A phenylalanine on a loop of the target, a putative pre-16S rRNA nuclease from Bacillota, offers an aromatic ring at one end of the binding site. The site continues over short stretches of strand and across helices bearing both nonpolar and charged side chains. The binder is an 89-residue helical miniprotein. All structures and changes in binding described here are predictions, not measurements.

Target sequence: MSRVMGVDFGDVRTGIALSDPSGFLASTLCTITETDMKKVAAQVAALAAQHAVSAIVIGYPKNMNNTLGPRVEKTLAFRDELAGLTGCELVLRDERCTTISATRQLNDTNTRGKKRKAVLDAVAATIILQDYLDSMAR

Starting binder sequence: QLPRYFRIFLFLHFNQFNLFKLVIDDPELMKEFLKLAKDILPEFMELFKEFEKNPNRSEEEKEKLYEKMRKIYKKFLLDQIEIFIKFDQ

Structure prediction before any mutation:
């Protein structure tokens, strides 16, 4: 019945994915290009309301040695901002998937085209959401 | 009323359309995404045919087909990430 949203929060670009109404498959929705965390949270909350979303899954990028780095701190701050703007359930999901992490490191050092980075961020959000949906189906 | 597997099949087409909108101005990326779509389509079509062969399957049999569908779709998503690794090399 309710859709679930996936969010891949980043400093400059934030990827957004949505599930089908039955929560079976994730698809890409868009990428938000914005550096102001509060503005990103407002846009995410607006999209969640627009699509009647009940839960938002946020990527949680722990370091490979299970420690919390600066990116985790920013993601937690983003989650806290979003919590004040929506009634959706907020879920943190560990995204230590090697493929996603490796691709992001490569793209961070190679700035070929804003549009390609935006597509990558949207696909990453989709994978984060799909992983969550698969875990709920078990 | 449309069965669930058919609605999911329509959603897959909708998702493909959304991806094409993101890459329509990038012929190199579009080519790679089209190649992936072409490679995965036969696997989804086989599953669609399996659902149609026996629409009154038990819930256990349906669950097996849905699990296979999720595995195929997950690989498709991961393969999309691999495109960007190739472009950086």
């Amino acid at each position: 019945m309710s859709r679930v949203m996936g969010v891949d929060f980043g400093d400059v670009r934030t990827g957004i994915a949505l599930s089908d109404p039955s929560g079976f498959l994730a698809s890409t929705l868009c990428t938000i290009t914005e550096t102001d965390m509060k503005k990103v949270a407002a846009q995410v909350a607006a999209l969640a309301a627009q699509h009647a979303v009940s839960a938002i899954v946020i990527g949680y990028p722990k370091n490979m040695n299970n420690t919390l780095g600066p990116r985790v701190e920013k993601t937690l701050a983003f989650r806290d901002e979003l919590a004040g703007l929506t009634g959706c359930e907020l879920v943190l999901r560990d995204e230590r998937c090697t493929t996603i992490s490796a691709t992001r490191q490569l793209n961070d050092t190679n700035t070929r085209g804003k549009k390609r980075k935006a597509v990558l961020d949207a696909v990453a959000a989709t994978i984060i959401l799909q992983d969550y949906l698969d875990s709920m189906a078990r | 009323q449309l069965p669930r597997y058919f609605r999911i099949f329509l959603f897959l087409h909708f998702n493909q359309f959304n991806l094409f909108k993101l890459v329509i101005d990038d012929p190199e990326l579009m080519k790679e995404f089209l190649k992936l779509a072409k490679d995965i389509l036969p696997e989804f079509m086989e599953l669609f045919k399996e659902f149609e062969k026996n629409p009154n399957r038990s819930e256990e049999e349906k669950e097996k087909l849905y699990e296979k569908m999720r595995k195929i779709y997950k690989k498709f998503l991961l393969d999309q990430i691999e495109i960007f690794i190739k472009f950086d090399q």

In the starting model, binder helices 1 and 3 flank target Phe24 and Leu25. Helix 3 continues along target Ile127 and Val123, while acidic binder residues near the start of helix 2 pair with target Lys115 and Arg116. Substitutions are always in the binder, and each mutant is compared with its parent, the best design so far.

## Mutant 1

The substitutions are Arg4 to Trp and Ile81 to Tyr, and the mutant is predicted to bind far more loosely than the parent. Arg4 only grazes target Ser22 and Phe24, whereas Ile81 nestles among target Thr99, Thr103, Val123 and Ile127. Tyrosine may be too large for that space, but the mutant cannot be placed reliably.

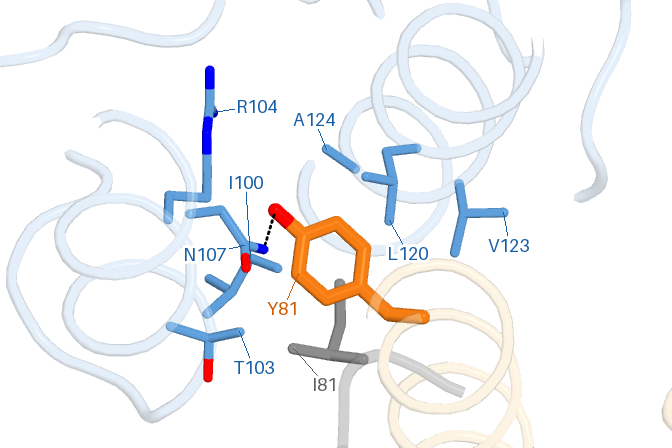
Ile81 to Tyr near target Thr103, Leu120 and Val123, with the old side chain gray, the new one orange and target residues blue. Here and below, any dashes link polar atoms that lie close in one sampled model; the text follows the consensus of the predictions, so the two can differ.

## Mutant 2

With Leu12 to Val and Tyr73 to Lys in place, predicted binding falls sharply. The shorter valine scarcely reaches target Leu25. Lysine loses the tyrosine's contacts with target Leu25 and Gln130 and its hydrogen bond to the Ala26 backbone. The binder shifts, and although its Gln16 takes up similar contacts, they apparently do not compensate.

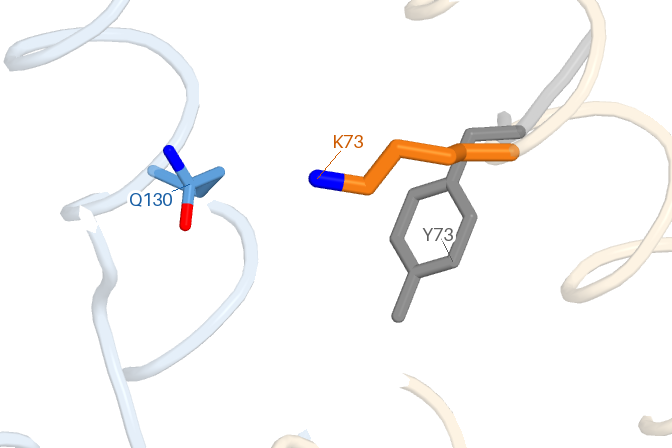
Tyr73 to Lys beside target Gln130, with the parent laid onto the new pose.

## Mutant 3

For Ile8 to Trp, Phe11 to Ser and Leu29 to Thr, computed binding deteriorates greatly. Position 8 leaves target Phe24 and Leu25 for Asp20 and Pro21 as the binder moves. The small polar replacements give up Phe11's contacts around target Leu25 and Leu29's with target Val119, suggesting a cost in nonpolar burial.

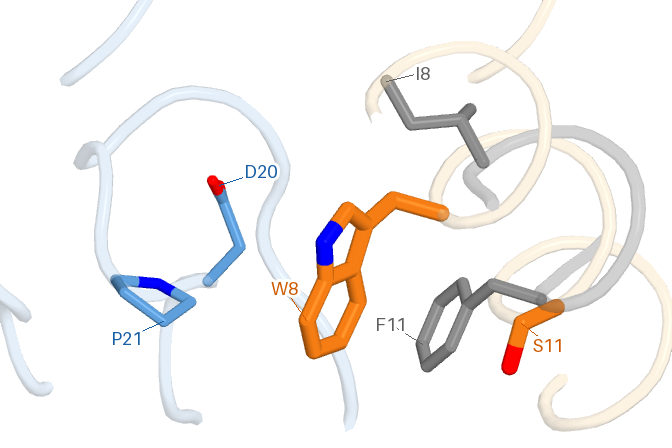
Phe11 to Ser and Ile8 to Trp near target Asp20 and Pro21, with the parent laid onto the new pose.

## Mutant 4

After Val23 to Met, Leu29 to Arg and Met69 to Leu, predicted affinity is much lower. Position 69 still meets target Phe24, but positions 23 and 29 both release target Val119. The new arginine lies near target Arg116, which loses its salt bridges to binder Asp26 and Glu28. Charge repulsion is a plausible contributor.

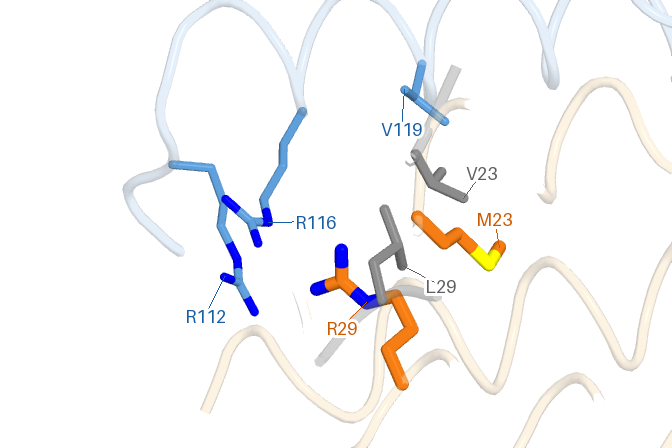
Leu29 to Arg and Val23 to Met near target Arg112, Arg116 and Val119.

## Mutant 5

With Tyr5 to Lys, Ile24 to Val and Glu60 to Lys introduced, modelled affinity rises. None of the old residues makes lasting contact with the target. Of the new ones, only Lys5 does, hydrogen bonding to target Ser22 and lying against Phe24, a role suited to its polar tip and aliphatic stem. Binder Phe9 and Gln16 also engage target Leu25 and Thr28, respectively, while Phe11 loses contacts. All three substitutions carry forward, their separate effects unresolved.

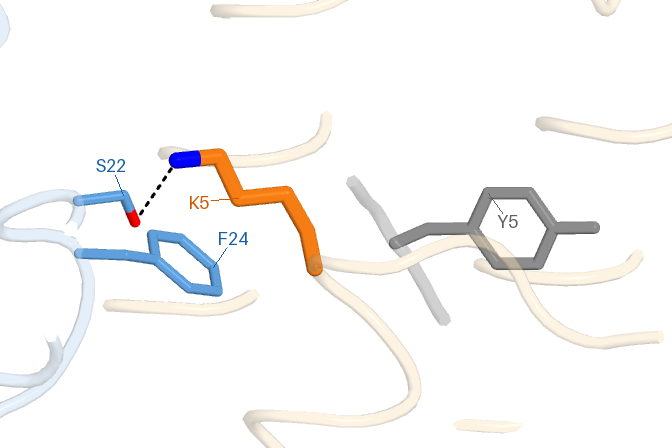
Tyr5 to Lys beside target Ser22 and Phe24.

## Mutant 6

The substitutions are Leu22 to Thr and Gln80 to Met, and the mutant is predicted to bind more tightly than the parent. Thr22 gains a faint contact with target Lys115, and Met80 loses one with target Val123, which explains little. Salt bridges forming elsewhere, from binder Asp25 to target Arg112 and binder Lys74 to target Asp134, may help. This mutant becomes the parent.

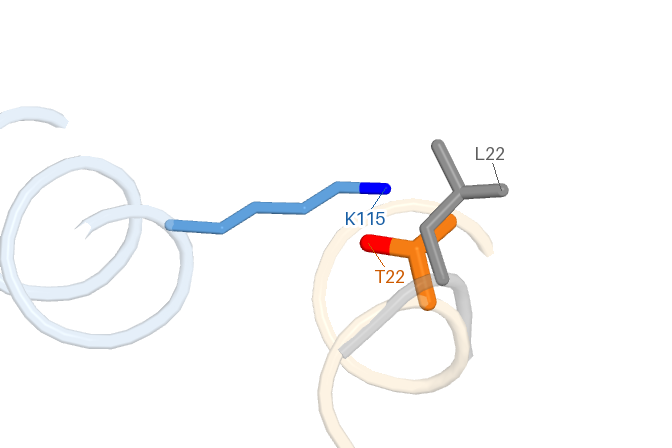
Leu22 to Thr beside target Lys115.

## Mutant 7

With Lys5 to Tyr, Gln16 to Val and Ile81 to Gln in place, predicted binding falls steeply. Position 5 releases target Phe24, and valine has no polar side chain to keep Gln16's hydrogen bonds with target Thr28. In a shifted pose, Gln81 meets target Ile100 and Ile127 instead of Thr99 and Val123, a probably unfavorable setting for an amide.

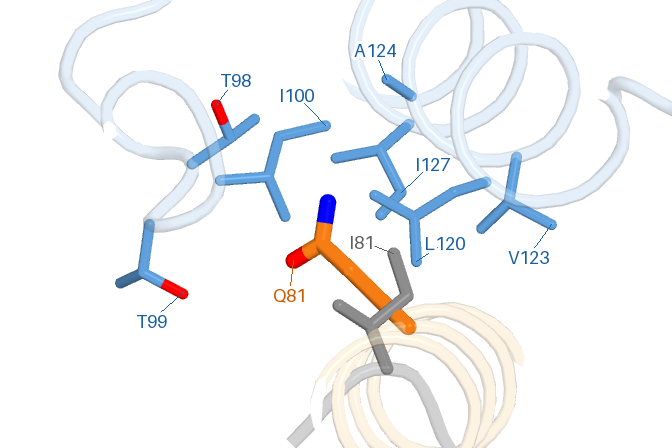
Ile81 to Gln among target Thr99, Ile100, Val123 and Ile127.

## Mutant 8

For Arg70 to Met and Phe84 to Gln, computed binding deteriorates severely. In the parent, Arg70 rests against target Phe24 and pairs with Asp134, while Phe84 covers target Arg116 and Leu120. No dependable pose emerges, but the mutant lacks both the charge for that salt bridge and the ring for that cover.

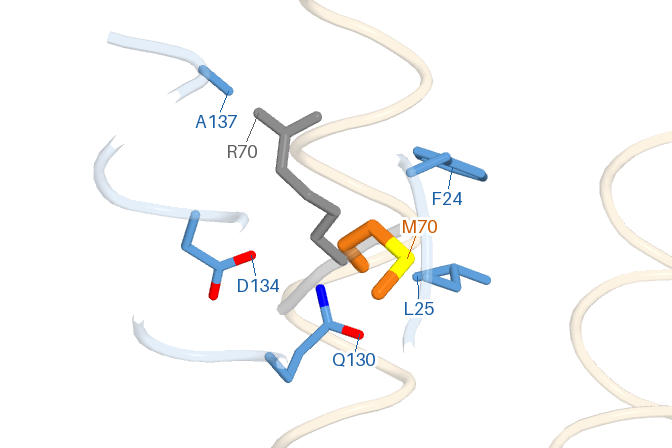
Arg70 to Met near target Phe24 and Asp134, with the mutant laid onto the parent's pose.

## Mutant 9

After Glu82 to Gly and Phe87 to Asp, predicted affinity is lower. Asp87 forms salt bridges with target Arg112 and Arg116, where phenylalanine only brushed Arg112. Glycine, however, gives up the hydrogen bond to target Thr99 and may weaken helix 3. The new charge pairs appear insufficient to offset this.

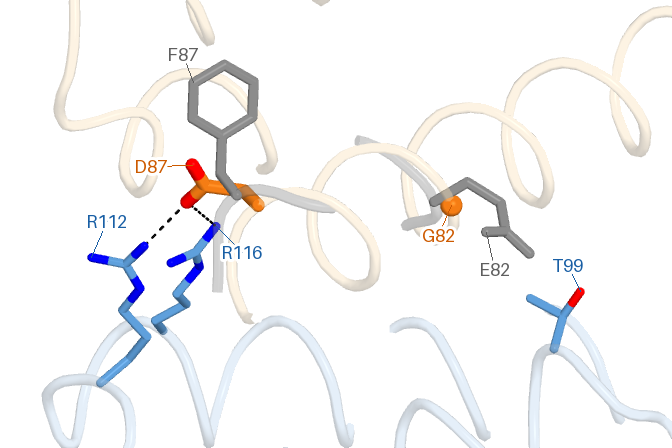
Phe87 to Asp and Glu82 to Gly near target Thr99, Arg112 and Arg116.

## Mutant 10

With Val23 to Ile and Asp88 to Tyr introduced, modelled affinity holds about steady. Isoleucine keeps the contacts with target Lys115, Arg116 and Val119 and adds Leu120. Tyrosine lies against target Leu106 and Arg116 but forfeits the aspartate's salt bridges to Arg112 and Arg116. Binder Gln16 also loses its bond to the target Thr28 backbone. Gains and losses may cancel, and the parent is retained.

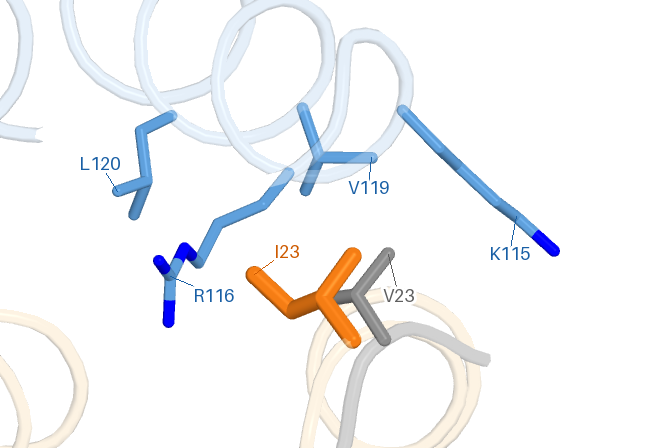
Val23 to Ile among target Lys115, Arg116, Val119 and Leu120.

## Mutant 11

The substitutions are Phe20 to Arg and Asp88 to Glu, and the mutant is predicted to bind much more weakly than the parent. Phe20 had contacted target Leu120 and Val123, a nonpolar surface ill suited to a charge. Glutamate preserves the acidity of position 88, making arginine the likelier cause, though the pose is too uncertain to confirm this.

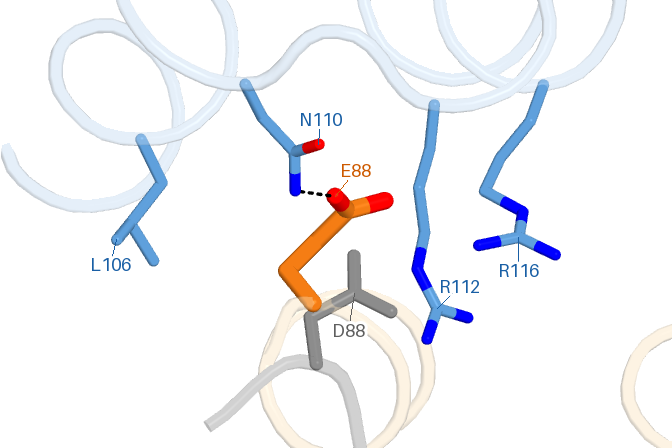
Asp88 to Glu near target Leu106, Arg112 and Arg116.

## Mutant 12

With Asn15 to Lys and Asp88 to Tyr in place, predicted binding rises. Asn15 had no persistent contact in the parent, whereas the longer lysine hydrogen bonds to the target Thr28 backbone. Tyr88 again trades salt bridges for contact with target Leu106 and Arg116. Its appearance in the neutral mutant 10 hints that Lys15 contributes, but neither is tested alone. Both carry forward.

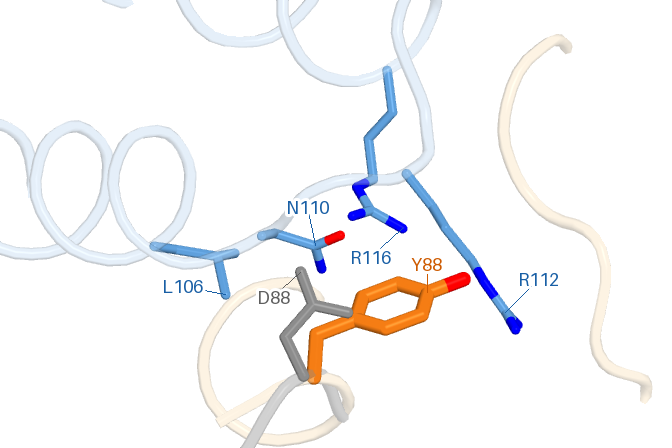
Asp88 to Tyr near target Leu106, Arg112 and Arg116.

## Mutant 13

For Lys5 to Arg and Glu82 to Tyr, computed binding deteriorates markedly. Arginine keeps the charge beside target Phe24 but has a bulkier tip, and tyrosine replaces the carboxylate that hydrogen bonds to target Thr99. Without a trustworthy pose, the cause remains open.

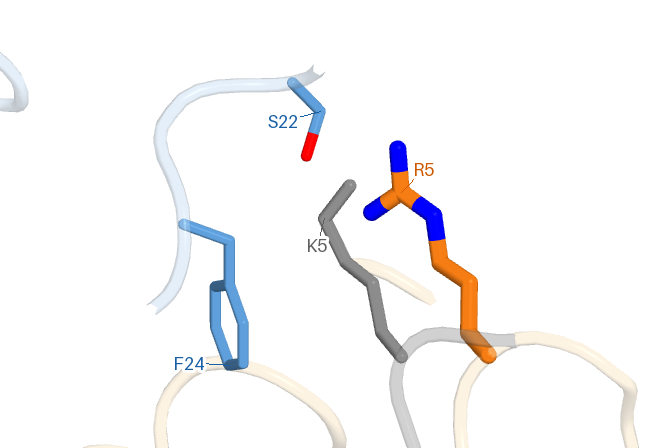
Lys5 to Arg beside target Ser22 and Phe24.

## Mutant 14

After Lys15 to Leu and Thr22 to Trp, predicted affinity is far lower. Leucine cannot supply the side-chain hydrogen bond to target Thr28. Tryptophan may crowd the helix bearing target Lys115, which threonine only skims, although the model does not settle on an arrangement.

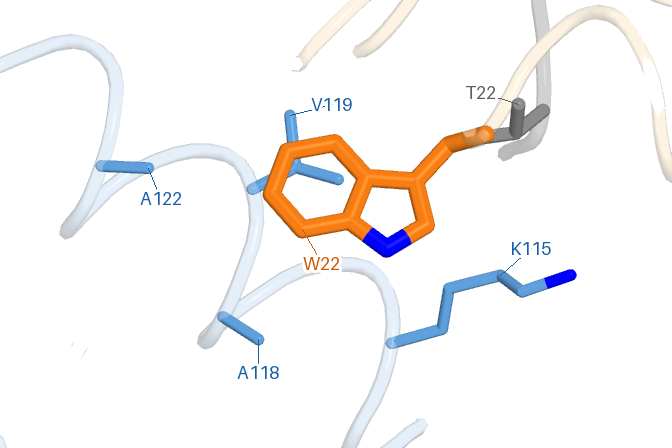
Thr22 to Trp near target Lys115, Ala118 and Val119.

## Mutant 15

With Lys5 to Thr, Leu12 to Asn and Arg70 to Tyr introduced, modelled affinity falls heavily. All three original residues contact target Phe24 or Leu25, and Arg70 also pairs with target Asp134. Shorter polar residues at 5 and 12 and a neutral one at 70 probably erode this cluster, though the new contacts cannot be resolved.

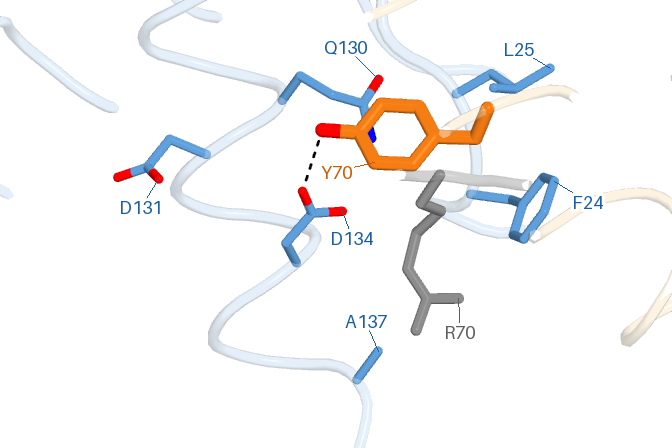
Arg70 to Tyr near target Phe24, Leu25 and Asp134.

## Mutant 16

The substitutions are Lys5 to Met and Leu78 to Tyr, and the mutant is predicted to bind far less tightly than the parent. Methionine retains a long chain near target Phe24 but no charge. Tyrosine may overfill the space Leu78 occupies against target Thr99 and Ile127. The binder's placement is again uncertain.

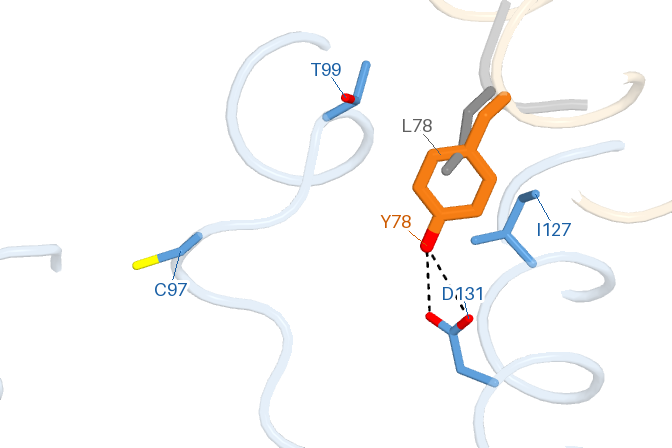
Leu78 to Tyr near target Thr99, Ile127 and Asp131.

## Mutant 17

With Ile8 to Glu and Val23 to Trp in place, predicted binding falls a long way. Where isoleucine lay against target Asp20 and Leu25, glutamate brings a like charge close to Asp20. Tryptophan keeps target Val119 and reaches Ala122 but leaves Lys115 and Arg116. Repulsion and excess bulk may both contribute.

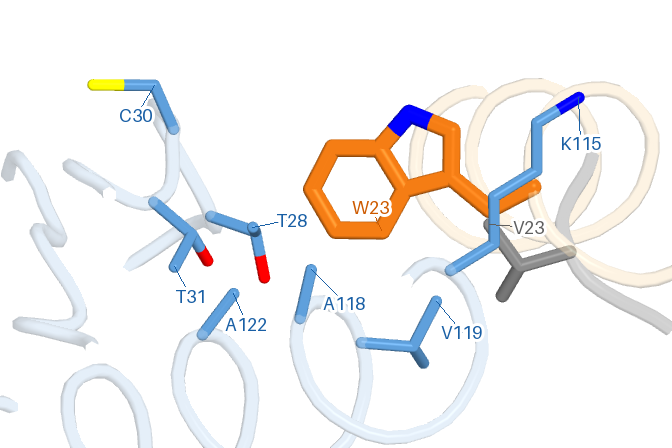
Val23 to Trp near target Lys115, Val119 and Ala122, with the parent laid onto the new pose.

## Mutant 18

For Glu63 to Gln, Tyr73 to Gln and Leu77 to Met, computed binding deteriorates sharply. Glu63 is peripheral, just reaching target Ala137, while Leu77 contacts target Ile127. Tyr73 both covers target Leu25 and bonds to the Ala26 backbone. No credible pose results, but as in mutant 2, loss of the tyrosine is a plausible cause.

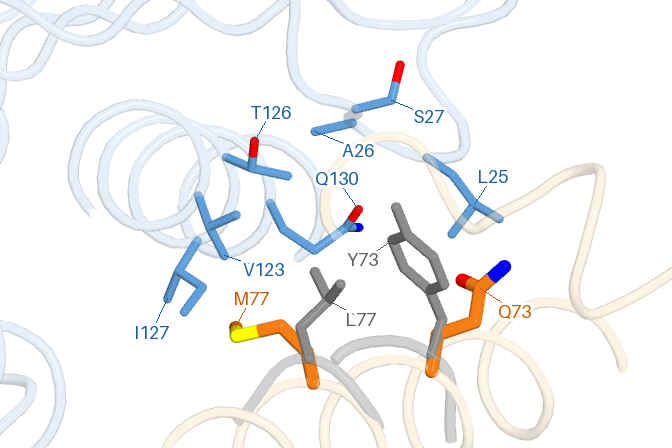
Leu77 to Met and Tyr73 to Gln near target Leu25, Ala26 and Ile127, with the mutant laid onto the parent's pose.

## Mutant 19

After Ile8 to Lys and Tyr88 to Trp, predicted affinity is lower. Lysine only grazes target Asp20 and Leu25 and forms no salt bridge, suggesting that charge does not replace isoleucine's nonpolar fit. Tryptophan keeps target Leu106 but exchanges Arg116 for Asn107 and Asn110. The parent is retained.

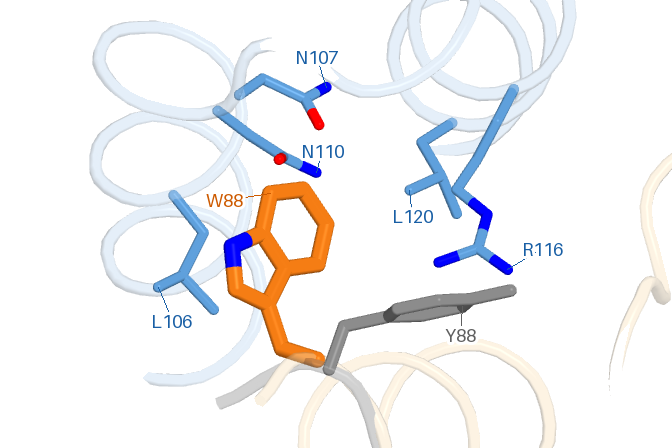
Tyr88 to Trp near target Leu106, Asn107, Asn110 and Arg116.

## Preferences of the site

Mutant 12 is the best design, with a confidently modelled interface and far stronger predicted binding than the starting binder. It carries Tyr5 to Lys, Asn15 to Lys, Leu22 to Thr, Ile24 to Val, Glu60 to Lys, Gln80 to Met and Asp88 to Tyr.

Final binder sequence: QLPRKFRIFLFLHFKQFNLFKTVVDDPELMKEFLKLAKDILPEFMELFKEFEKNPNRSEKEKEKLYEKMRKIYKKFLLDMIEIFIKFYQ

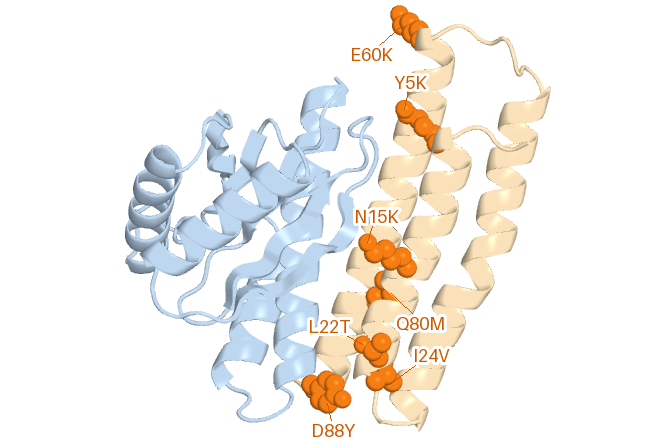
The final complex, with the target pale blue, the binder pale orange and side chains that differ from the start as orange spheres.

Because substitutions always occur together, preferences at single positions are inferences. The predictions favor enclosing target Phe24 and Leu25 with nonpolar binder side chains, including Ile8, Phe9, Leu12 and Tyr73, and the stems of Lys5 and Arg70. They also favor hydrogen bonds from binder Tyr73 to target Ala26, from Lys15 and Gln16 to target Thr28, and from Glu82 to target Thr99.

Along the target helices, the favored binder residues are aliphatic at 23, 77, 78 and 81 and aromatic at 20 and 84, covering target Val119, Leu120, Val123 and Ile127. Binder Arg70 and Lys74 supply positive charge opposite target Asp131 and Asp134, while Tyr88 is accommodated against target Leu106 and Arg116.

The predictions argue against large rings at binder positions 22, 23, 78 and 81, against charged or small polar replacements for the nonpolar contacts, and against placing an acid beside target Asp20 or a base beside target Arg116.